User: The target is a DUF1285 domain-containing protein from Myxococcota.

Target sequence: MLPVEDPRLPPGFSRETTIRRDAQGRWFHEGAPVENPAVARAFDAWVARAEDGRYILENDINWAYVEIEGAPVFVVGVDIDVAGVTLHLSDGRQEPLAPATLRQDEDGRLYCDVRGGQLWAAFSRKATLQLEPLVQEDEAGIYLELGVARVRPPVQDDVSSRPAPSPAGSPPPPR

Starting binder sequence: SRREIARIVLEYAKRYRSMLVAELNAYMTAAEKGVDPEETKEVLREMFREGPSEEGVERVARR

The predicted pose of the binder on its target:
């Protein structure tokens, strides 16, 4: 969601920055790496998406636009229990996995939606391996057993968006 | 010190005309001086309450 116009931004100040994060999750400012781990953790916690679809860093006192290559969030670990899979995220938050949003790229890396679809996340190798106990096989192939559901993450070129619903004879348009 | 961090915030806010860039530089500078990022955040919150200013630096320094 885009912040509402902020009348407290002083004249001549800008919401644009040279802050960026690469696909490996490393932060840069004016082309130089942000090497302090506490600062990098703070930036990871502040990632959000403005209403215009651009990524921002936002906290309780400030926000500004940044550039993010690839996924804005990483799944750094998971916990599996009878209630389902709980994601541990790079922004310091935890939330339940939404199984319908799972998808993979051609290399088999997993992705999902987080924050109700406002952001999306890439699974780390550690988090992917932690799902291994849920891997099962039936006559249709390999799936993840998530509660009562059998989930087969579709392979997608655009992993930033959740999978389209399967067309069963093309559903009619909403009325 | 708190005063020193607050002065850095004011200088960067004026130079870059970006409150987030000022905040970023305050965190980076504070970390070089061994200051806890949470203390830096408290200084920033106070400095930005009424906008970056010399009066703000003096308020922060009194705490």
């Amino acid at each position: 969601m885009l912040p509402v116009e902020d009348p407290r931004l002083p004249p001549g100040f800008s919401r644009e920055t040279t802050i960026r994060r690469d696909a490996q999750g490393r932060w840069f400012h004016e082309g130089a790496p942000v090497e302090n781990p506490a600062v990098a953790r703070a930036f990871d916690a502040w990632v959000a998406r403005a209403e215009d679809g651009r990524y921002i860093l936002e906290n309780d006192i400030n926000w500004a636009y940044v550039e993010i290559e690839g996924a804005p969030v990483f799944v750094v670990g998971v916990d599996i229990d009878v209630a389902g899979v709980t994601l541990h995220l790079s922004d310091g938050r935890q939330e339940p996995l939404a199984p319908a949003t799972l998808r993979q790229d051609e290399d088999g890396r997993l992705y999902c939606d987080v924050r109700g679809g406002q952001l999306w996340a890439a699974f780390s190798r550690k988090a992917t391996l932690q799902l291994e106990p849920l891997v099962q096989e039936d006559e249709a192939g390999i799936y993840l057993e998530l509660g009562v559901a059998r989930v087969r993450p579709p392979v997608q070129d655009d992993v930033s968006s959740r999978p389209a619903p399967s067309p069963a004879g093309s559903p009619p348009p909403p009325r | 010190s708190r005063r020193e961090i607050a002065r850095i915030v004011l200088e960067y806010a004026k130079r870059y005309r970006s409150m987030l860039v000022a905040e970023l530089n305050a965190y980076m500078t504070a970390a070089e001086k061994g200051v806890d990022p949470e203390e830096t955040k408290e200084v920033l919150r106070e400095m930005f309450r009424e906008g970056p200013s010399e009066e703000g630096v003096e308020r922060v320094a009194r705490r």

All structures and binding effects discussed here are predicted, not measured.

What does Arg17→Ile + Leu20→Thr + Lys41→Ile do to the binder?

Expert: It is expected to hurt. A loop and helix 3 each lose a positive charge, and helix 2 loses hydrophobic bulk. Neither binder can be placed reliably on the target, so contacts offer no explanation. The start remains the reference, the best design so far, on which replacements are made.

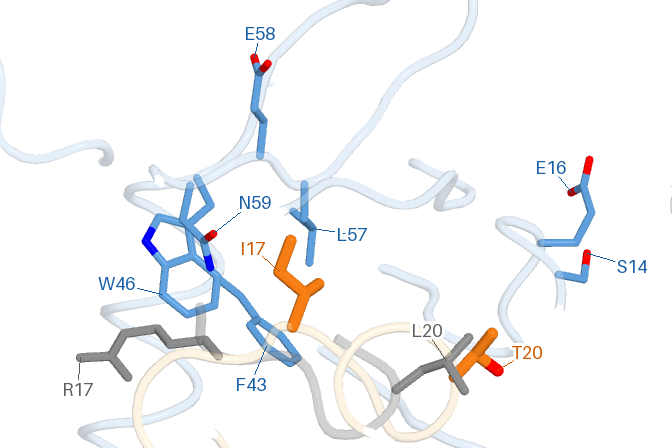
Arg17→Ile + Leu20→Thr near target Ser14 and Trp46, with the old binder superposed on the new pose, old side chains gray, new ones orange and target residues blue. Only one of the repeated predictions is pictured each time, with dashes for its possible hydrogen bonds; the discussion ignores those that don't recur across predictions.

User: What about Ser18→Val + Met19→Val?

Expert: The pair is predicted to be tolerated, without gain. Two branched side chains at the entrance to helix 2 leave the binding mode uncertain, and neither is kept.

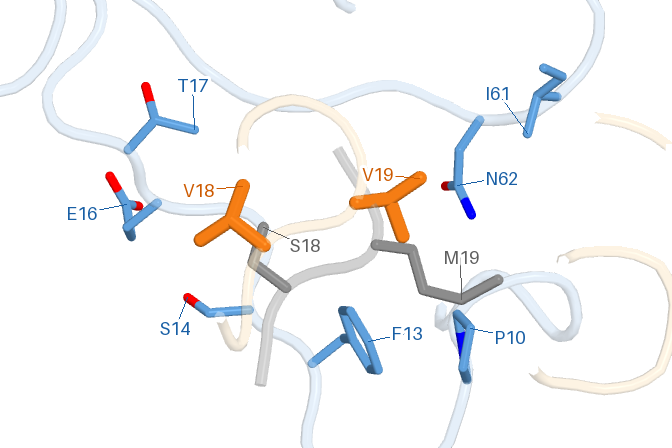
Ser18→Val + Met19→Val near target Phe13, Ser14 and Thr17.

User: And Glu23→Asp + Arg45→Glu?

Expert: Predicted affinity decreases. This shortens an acid in helix 2 and reverses a charge in helix 3, but there is no dependable interface to show which matters.

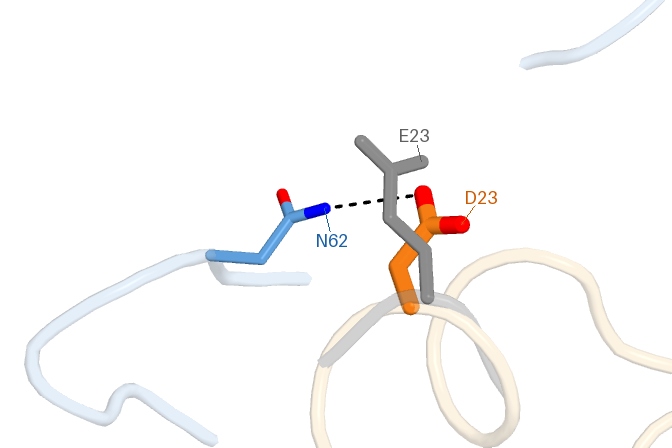
Glu23→Asp beside target Asn62, with the old binder superposed on the new pose.

User: How does Lys14→Met + Ser18→Trp fare?

Expert: It is inferior by the score. Trading two polar side chains for hydrophobic ones still leaves the binder's placement unresolved.

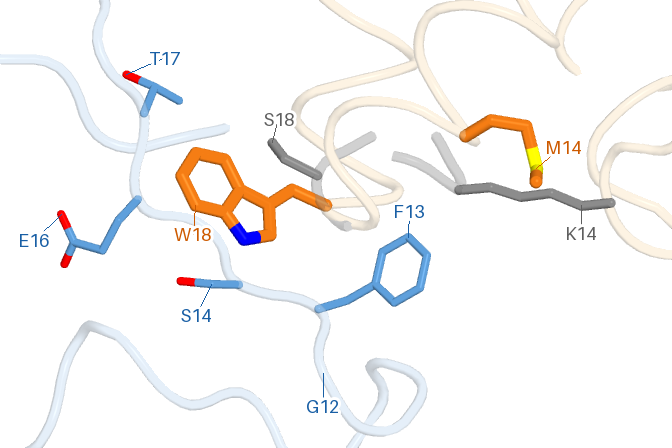
Lys14→Met + Ser18→Trp near target Gly12, Phe13 and Thr17.

User: What of Tyr16→Trp + Leu24→Glu?

Expert: This is predicted to be damaging. The loop gains a larger ring and helix 2 a charge, but the complex is too uncertain to say why that costs.

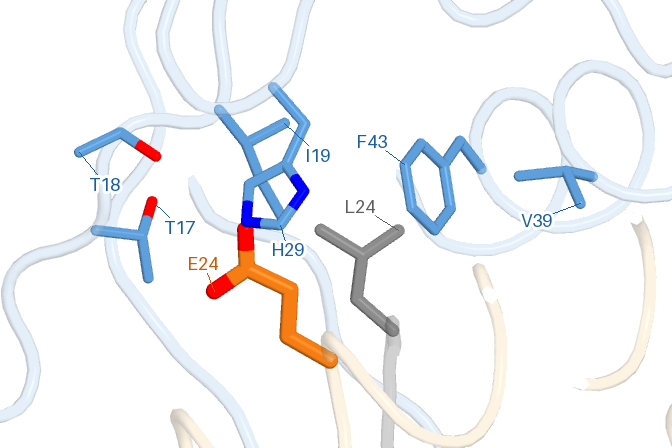
Leu24→Glu near target Ile19, His29 and Phe43.

User: And Arg7→Glu + Ala22→Val + Phe48→Arg?

Expert: This design is expected to help and becomes the reference. A credible binding mode appears, in which binder Arg48 hydrogen-bonds to the target's Ile61 backbone and to Asn62, also resting against the latter. Val22 only grazes target Phe13, and Glu7 has no stable contact. Arginine donates hydrogen bonds that phenylalanine cannot, making it a plausible contributor, though no replacement is isolated.

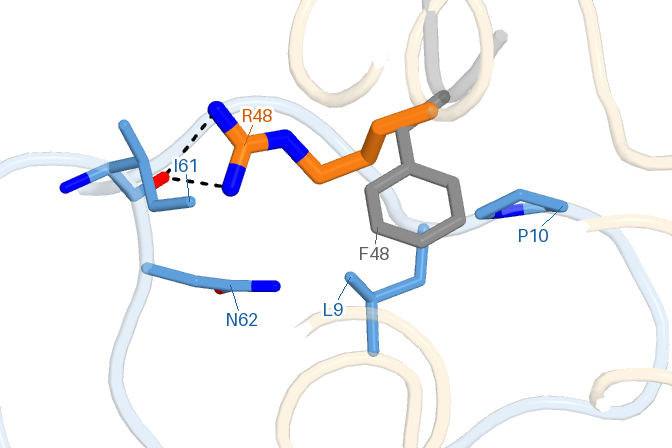
Phe48→Arg near target Ile61 and Asn62, with the old binder superposed on the new pose.

User: What happens with Met19→Tyr + Pro52→Leu?

Expert: Predicted affinity decreases sharply. In the reference, Met19 lies against target Leu9 and Phe13, and Pro52 against target Pro10 and Phe13. With both enlarged, the binder no longer docks convincingly. They may disturb the fit at this shared patch, but the blame cannot be divided.

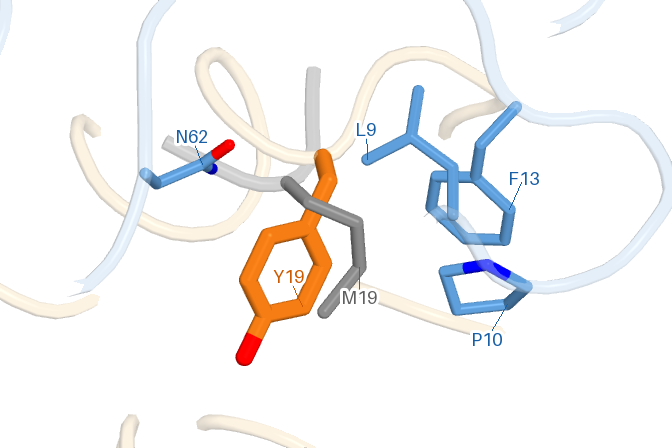
Met19→Tyr near target Leu9, Pro10 and Phe13.

User: How about Leu20→Phe + Pro52→Leu?

Expert: It is far superior by the score, and both replacements carry forward. Leu20 touched target Leu57, Asn62 and Ala64; phenylalanine keeps these and reaches Trp46 and Trp63. Leu52 has the same partners as proline, which suggests, without proving, that the gain comes from the ring filling an aromatic pocket.

Elsewhere, binder Ala13 meets target Phe13, and Met19 forms a backbone hydrogen bond with target Ser14. Arg45 loses its packing against target Ile61, and Arg48 its hydrogen bond to target Asn62.

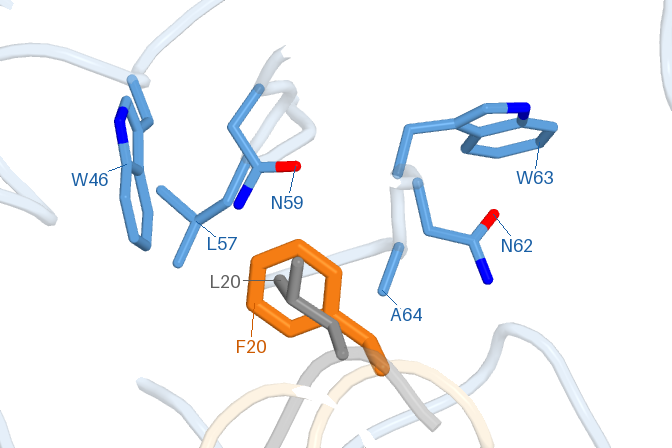
Leu20→Phe among target Trp46, Leu57 and Trp63.

User: What does Arg17→Gln + Leu44→Ile do?

Expert: Predicted affinity is about level, so the reference stands. Position 17 bonds to target Ser14 through its backbone, which glutamine can do too. Ile44 only brushes target Ile61, where leucine packed, and binder Arg48 stops leaning on target Asn62, apparently at little net cost.

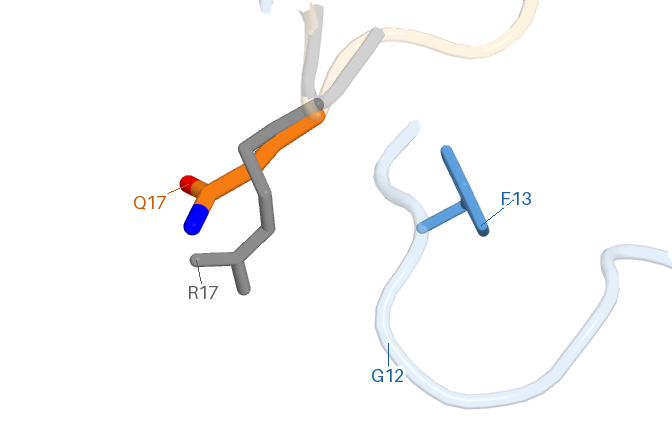
Arg17→Gln near target Gly12 and Phe13.

User: And Val21→Tyr + Arg45→Trp?

Expert: The pair is expected to hurt badly. Val21 lightly touched target Thr17, Ile19 and His29, while Arg45 hydrogen-bonded to the target's Asp60 backbone. No reliable placement survives, perhaps because the large rings crowd the interface or that bond is forfeited.

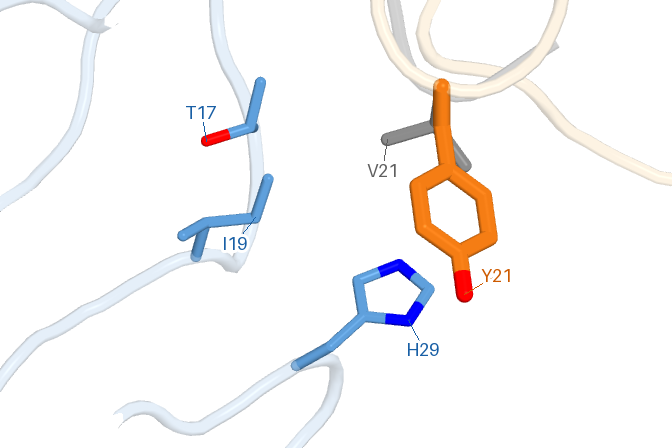
Val21→Tyr near target Thr17, Ile19 and His29.

User: What about Glu23→Val + Arg48→Met?

Expert: It is inferior by the score. Glu23 hydrogen-bonded to target Asn62, and Arg48 to the target's Ile61 backbone. Valine makes only glancing contact, and methionine simply rests on Ile61. Binder Arg45 gains a salt bridge to target Asp60, but this apparently cannot offset the lost hydrogen bonds and reduced packing elsewhere.

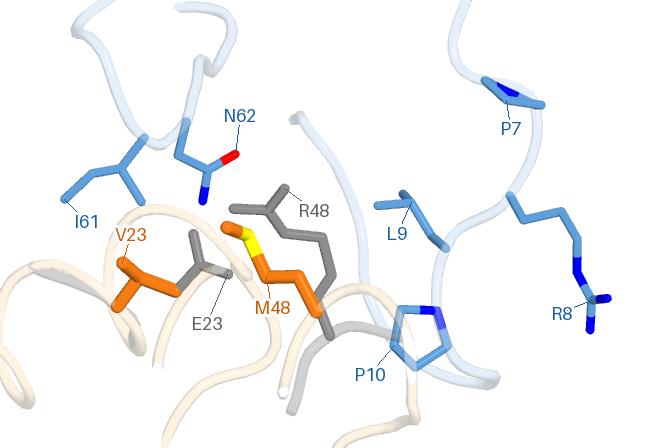
Glu23→Val + Arg48→Met near target Ile61 and Asn62.

User: How does Val22→Ala + Glu23→Leu + Leu52→Glu compare?

Expert: It is predicted to be severely damaging, and the binding mode becomes uncertain. Leucine cannot reproduce Glu23's hydrogen bond to target Asn62, and Glu52 puts a charge where leucine covered target Pro10 and Phe13. Either seems likelier to matter than Val22's marginal contact.

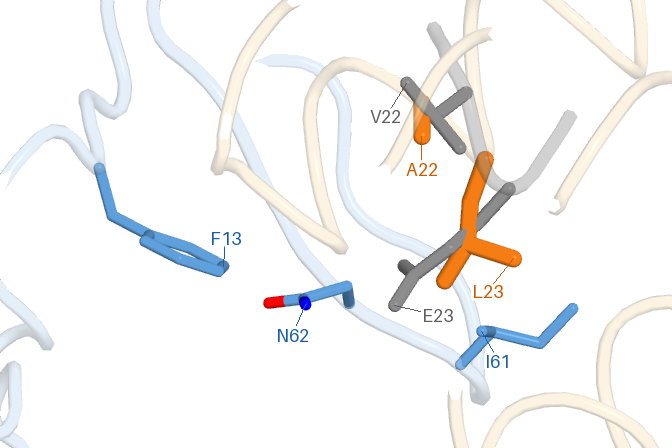
Val22→Ala + Glu23→Leu near target Phe13, Ile61 and Asn62.

User: And Lys41→Arg + Arg48→Gln?

Expert: Predicted affinity decreases steeply. Arg41 keeps lysine's salt bridge to target Asp60 and contact with Ile61, but no longer packs against Asp60. Gln48 bonds to the backbone of target Arg8 instead of Ile61. The binder also loses Met19's bond to target Ser14 and Arg45's to target Asp60, suggesting a wider shift.

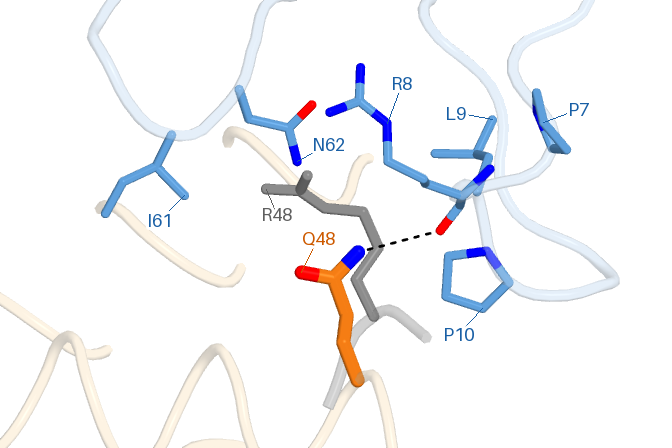
Arg48→Gln near target Arg8, Ile61 and Asn62.

User: What of Tyr16→Met + Leu52→Glu?

Expert: This design is far inferior by the score and has no trustworthy placement. Tyr16 only skimmed target Phe13, His29 and Glu30, whereas Leu52 sat against Pro10 and Phe13. Both designs containing Glu52 fare poorly, so charge probably suits that nonpolar patch badly, though it never appears alone.

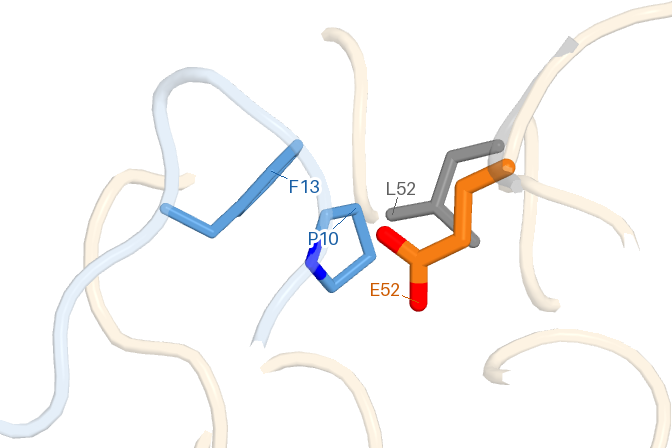
Leu52→Glu near target Pro10 and Phe13, with the variant superposed on the earlier pose.

User: How about Tyr16→Phe + Glu23→Asp + Leu24→Ala?

Expert: It is expected to hurt greatly. Phe16 stays peripheral, and Asp23 keeps the hydrogen bond to target Asn62 but not the packing. Ala24 touches target His29 in place of leucine's partners, Phe43 and Trp46. Uncovering those rings may be costly, and binder Met19 also loses its bond to target Ser14. New contacts with target Val39 and Asp60 do not compensate.

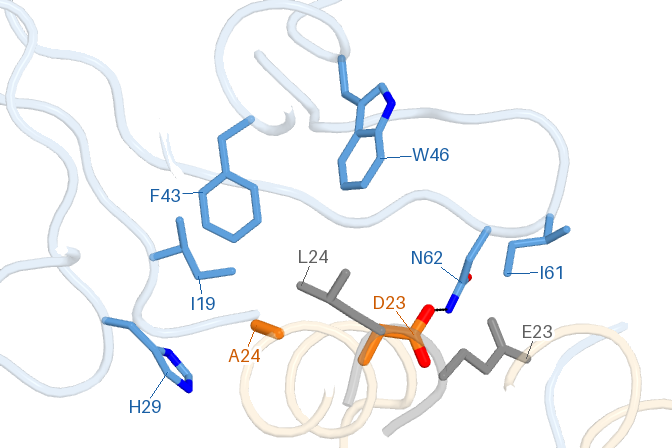
Glu23→Asp + Leu24→Ala near target Phe43, Trp46 and Asn62.

User: What happens with Met19→Tyr + Gly56→Thr?

Expert: Predicted affinity increases, making this the reference. Tyr19 retains methionine's contacts with target Leu9, Pro10, Phe13 and Ser14. Binder Ser18 now bonds to the target's Glu16 backbone and touches Thr17, while binder Arg48 reaches target Leu9. Position 56 has no lasting target contact before or after, so any effect there is presumably indirect. Tyr19 fared poorly in the earlier design lacking Phe20 and Thr56, so its value seems to depend on context.

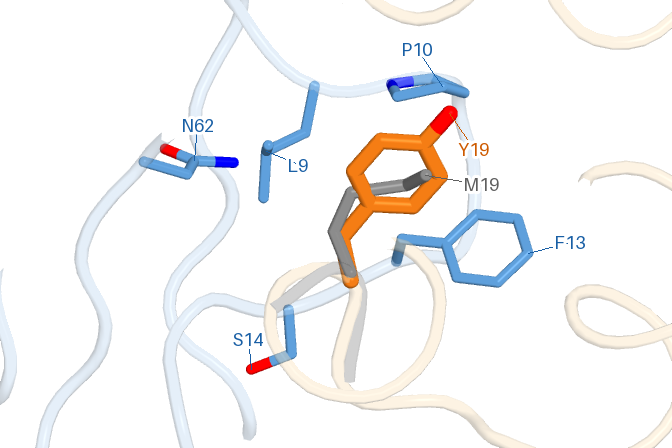
Met19→Tyr near target Leu9, Pro10, Phe13 and Ser14.

User: And Phe20→Tyr + Val21→Leu?

Expert: The pair is predicted to be highly damaging, leaving no convincing complex. Phe20 sat among target Trp46, Leu57 and Trp63, where an added hydroxyl might lack room or a bonding partner. Alternatively, leucine may be too large where Val21 met target His29.

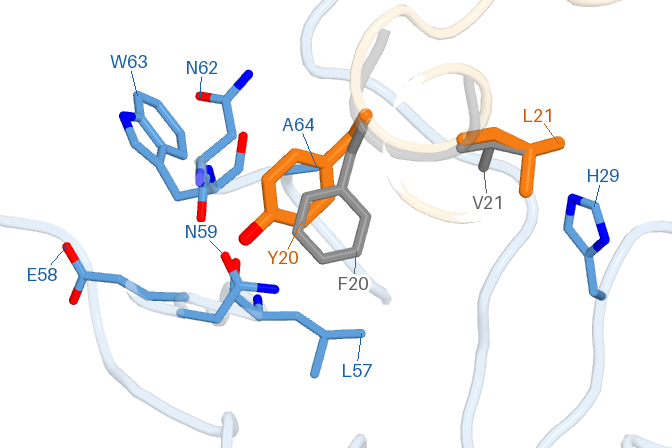
Phe20→Tyr + Val21→Leu near target His29, Leu57 and Trp63, with the variant superposed on the earlier pose.

User: What does Leu44→Phe + Arg48→Val do?

Expert: Predicted affinity decreases greatly, and the docking becomes unreliable. Phenylalanine may crowd target Ile61, where Leu44 fitted. Valine lacks the reach and donor groups with which Arg48 touched target Leu9 and Asn62 and bonded to the Ile61 backbone.

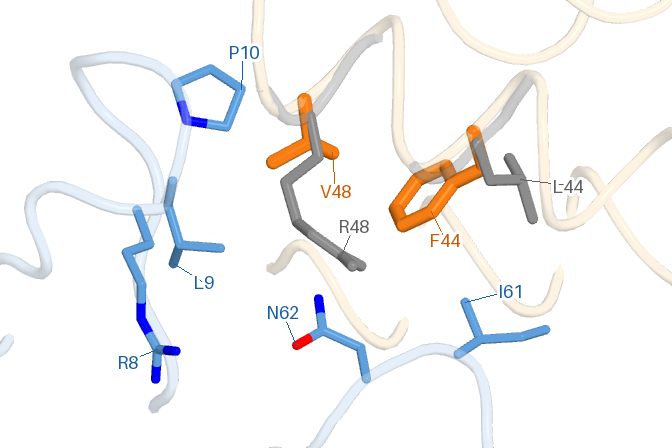
Leu44→Phe + Arg48→Val near target Leu9, Ile61 and Asn62, with the variant superposed on the earlier pose.

User: How does Arg48→Gln + Val57→Leu fare?

Expert: It is predicted to be tolerated, with no advantage, and is not kept. Gln48 exchanges arginine's contacts for hydrogen bonds to the target's Arg8 backbone and Asn62, while position 57 still has no steady partner. This hints that Arg41 contributed to the earlier Gln48 design's decline, although the backgrounds differ.

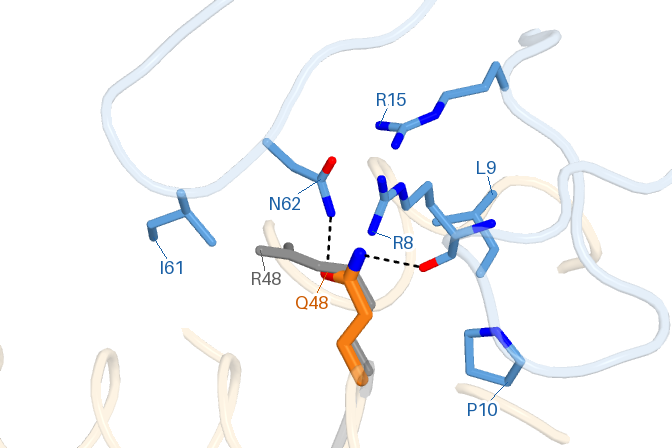
Arg48→Gln near target Arg8, Leu9 and Asn62.

User: Which design is best overall, and what does this target want?

Expert: The best carries Arg7→Glu + Met19→Tyr + Leu20→Phe + Ala22→Val + Phe48→Arg + Pro52→Leu + Gly56→Thr. It is far superior to the start by the score, with a confidently predicted interface.

Final binder sequence: SRREIAEIVLEYAKRYRSYFVVELNAYMTAAEKGVDPEETKEVLREMRREGLSEETVERVARR

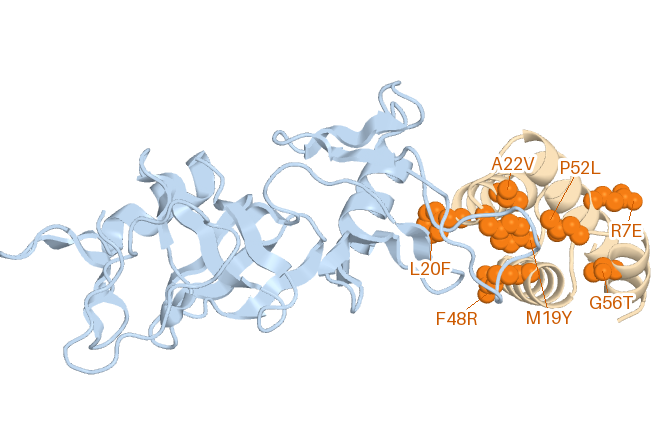
The final complex, with the target pale blue, the binder pale orange and side chains that differ from the start as orange spheres.

The predictions favor hydrophobic cover for two target patches. Binder Phe20 fits among target Trp46, Leu57 and Trp63, with binder Leu24 alongside on target Phe43 and Trp46. Binder Tyr19 and Leu52 together cover target Leu9, Pro10 and Phe13.

Around the target's loop from Asp60 to Asn62, they favor mostly polar binder residues: Lys41 for a salt bridge, Glu23 and Arg45 for hydrogen bonds, and a long donor at 48, arginine or in some settings glutamine. An aliphatic residue at 44 suits target Ile61, while the backbone at binder 17 and 19 pairs with target Ser14.

Because replacements came in groups, the cautions are inferences: avoid charge at 52, a hydroxyl at 20, a small or charged residue at 24, nonpolar residues at 23 and 48, and added bulk at 21, 44 and 45.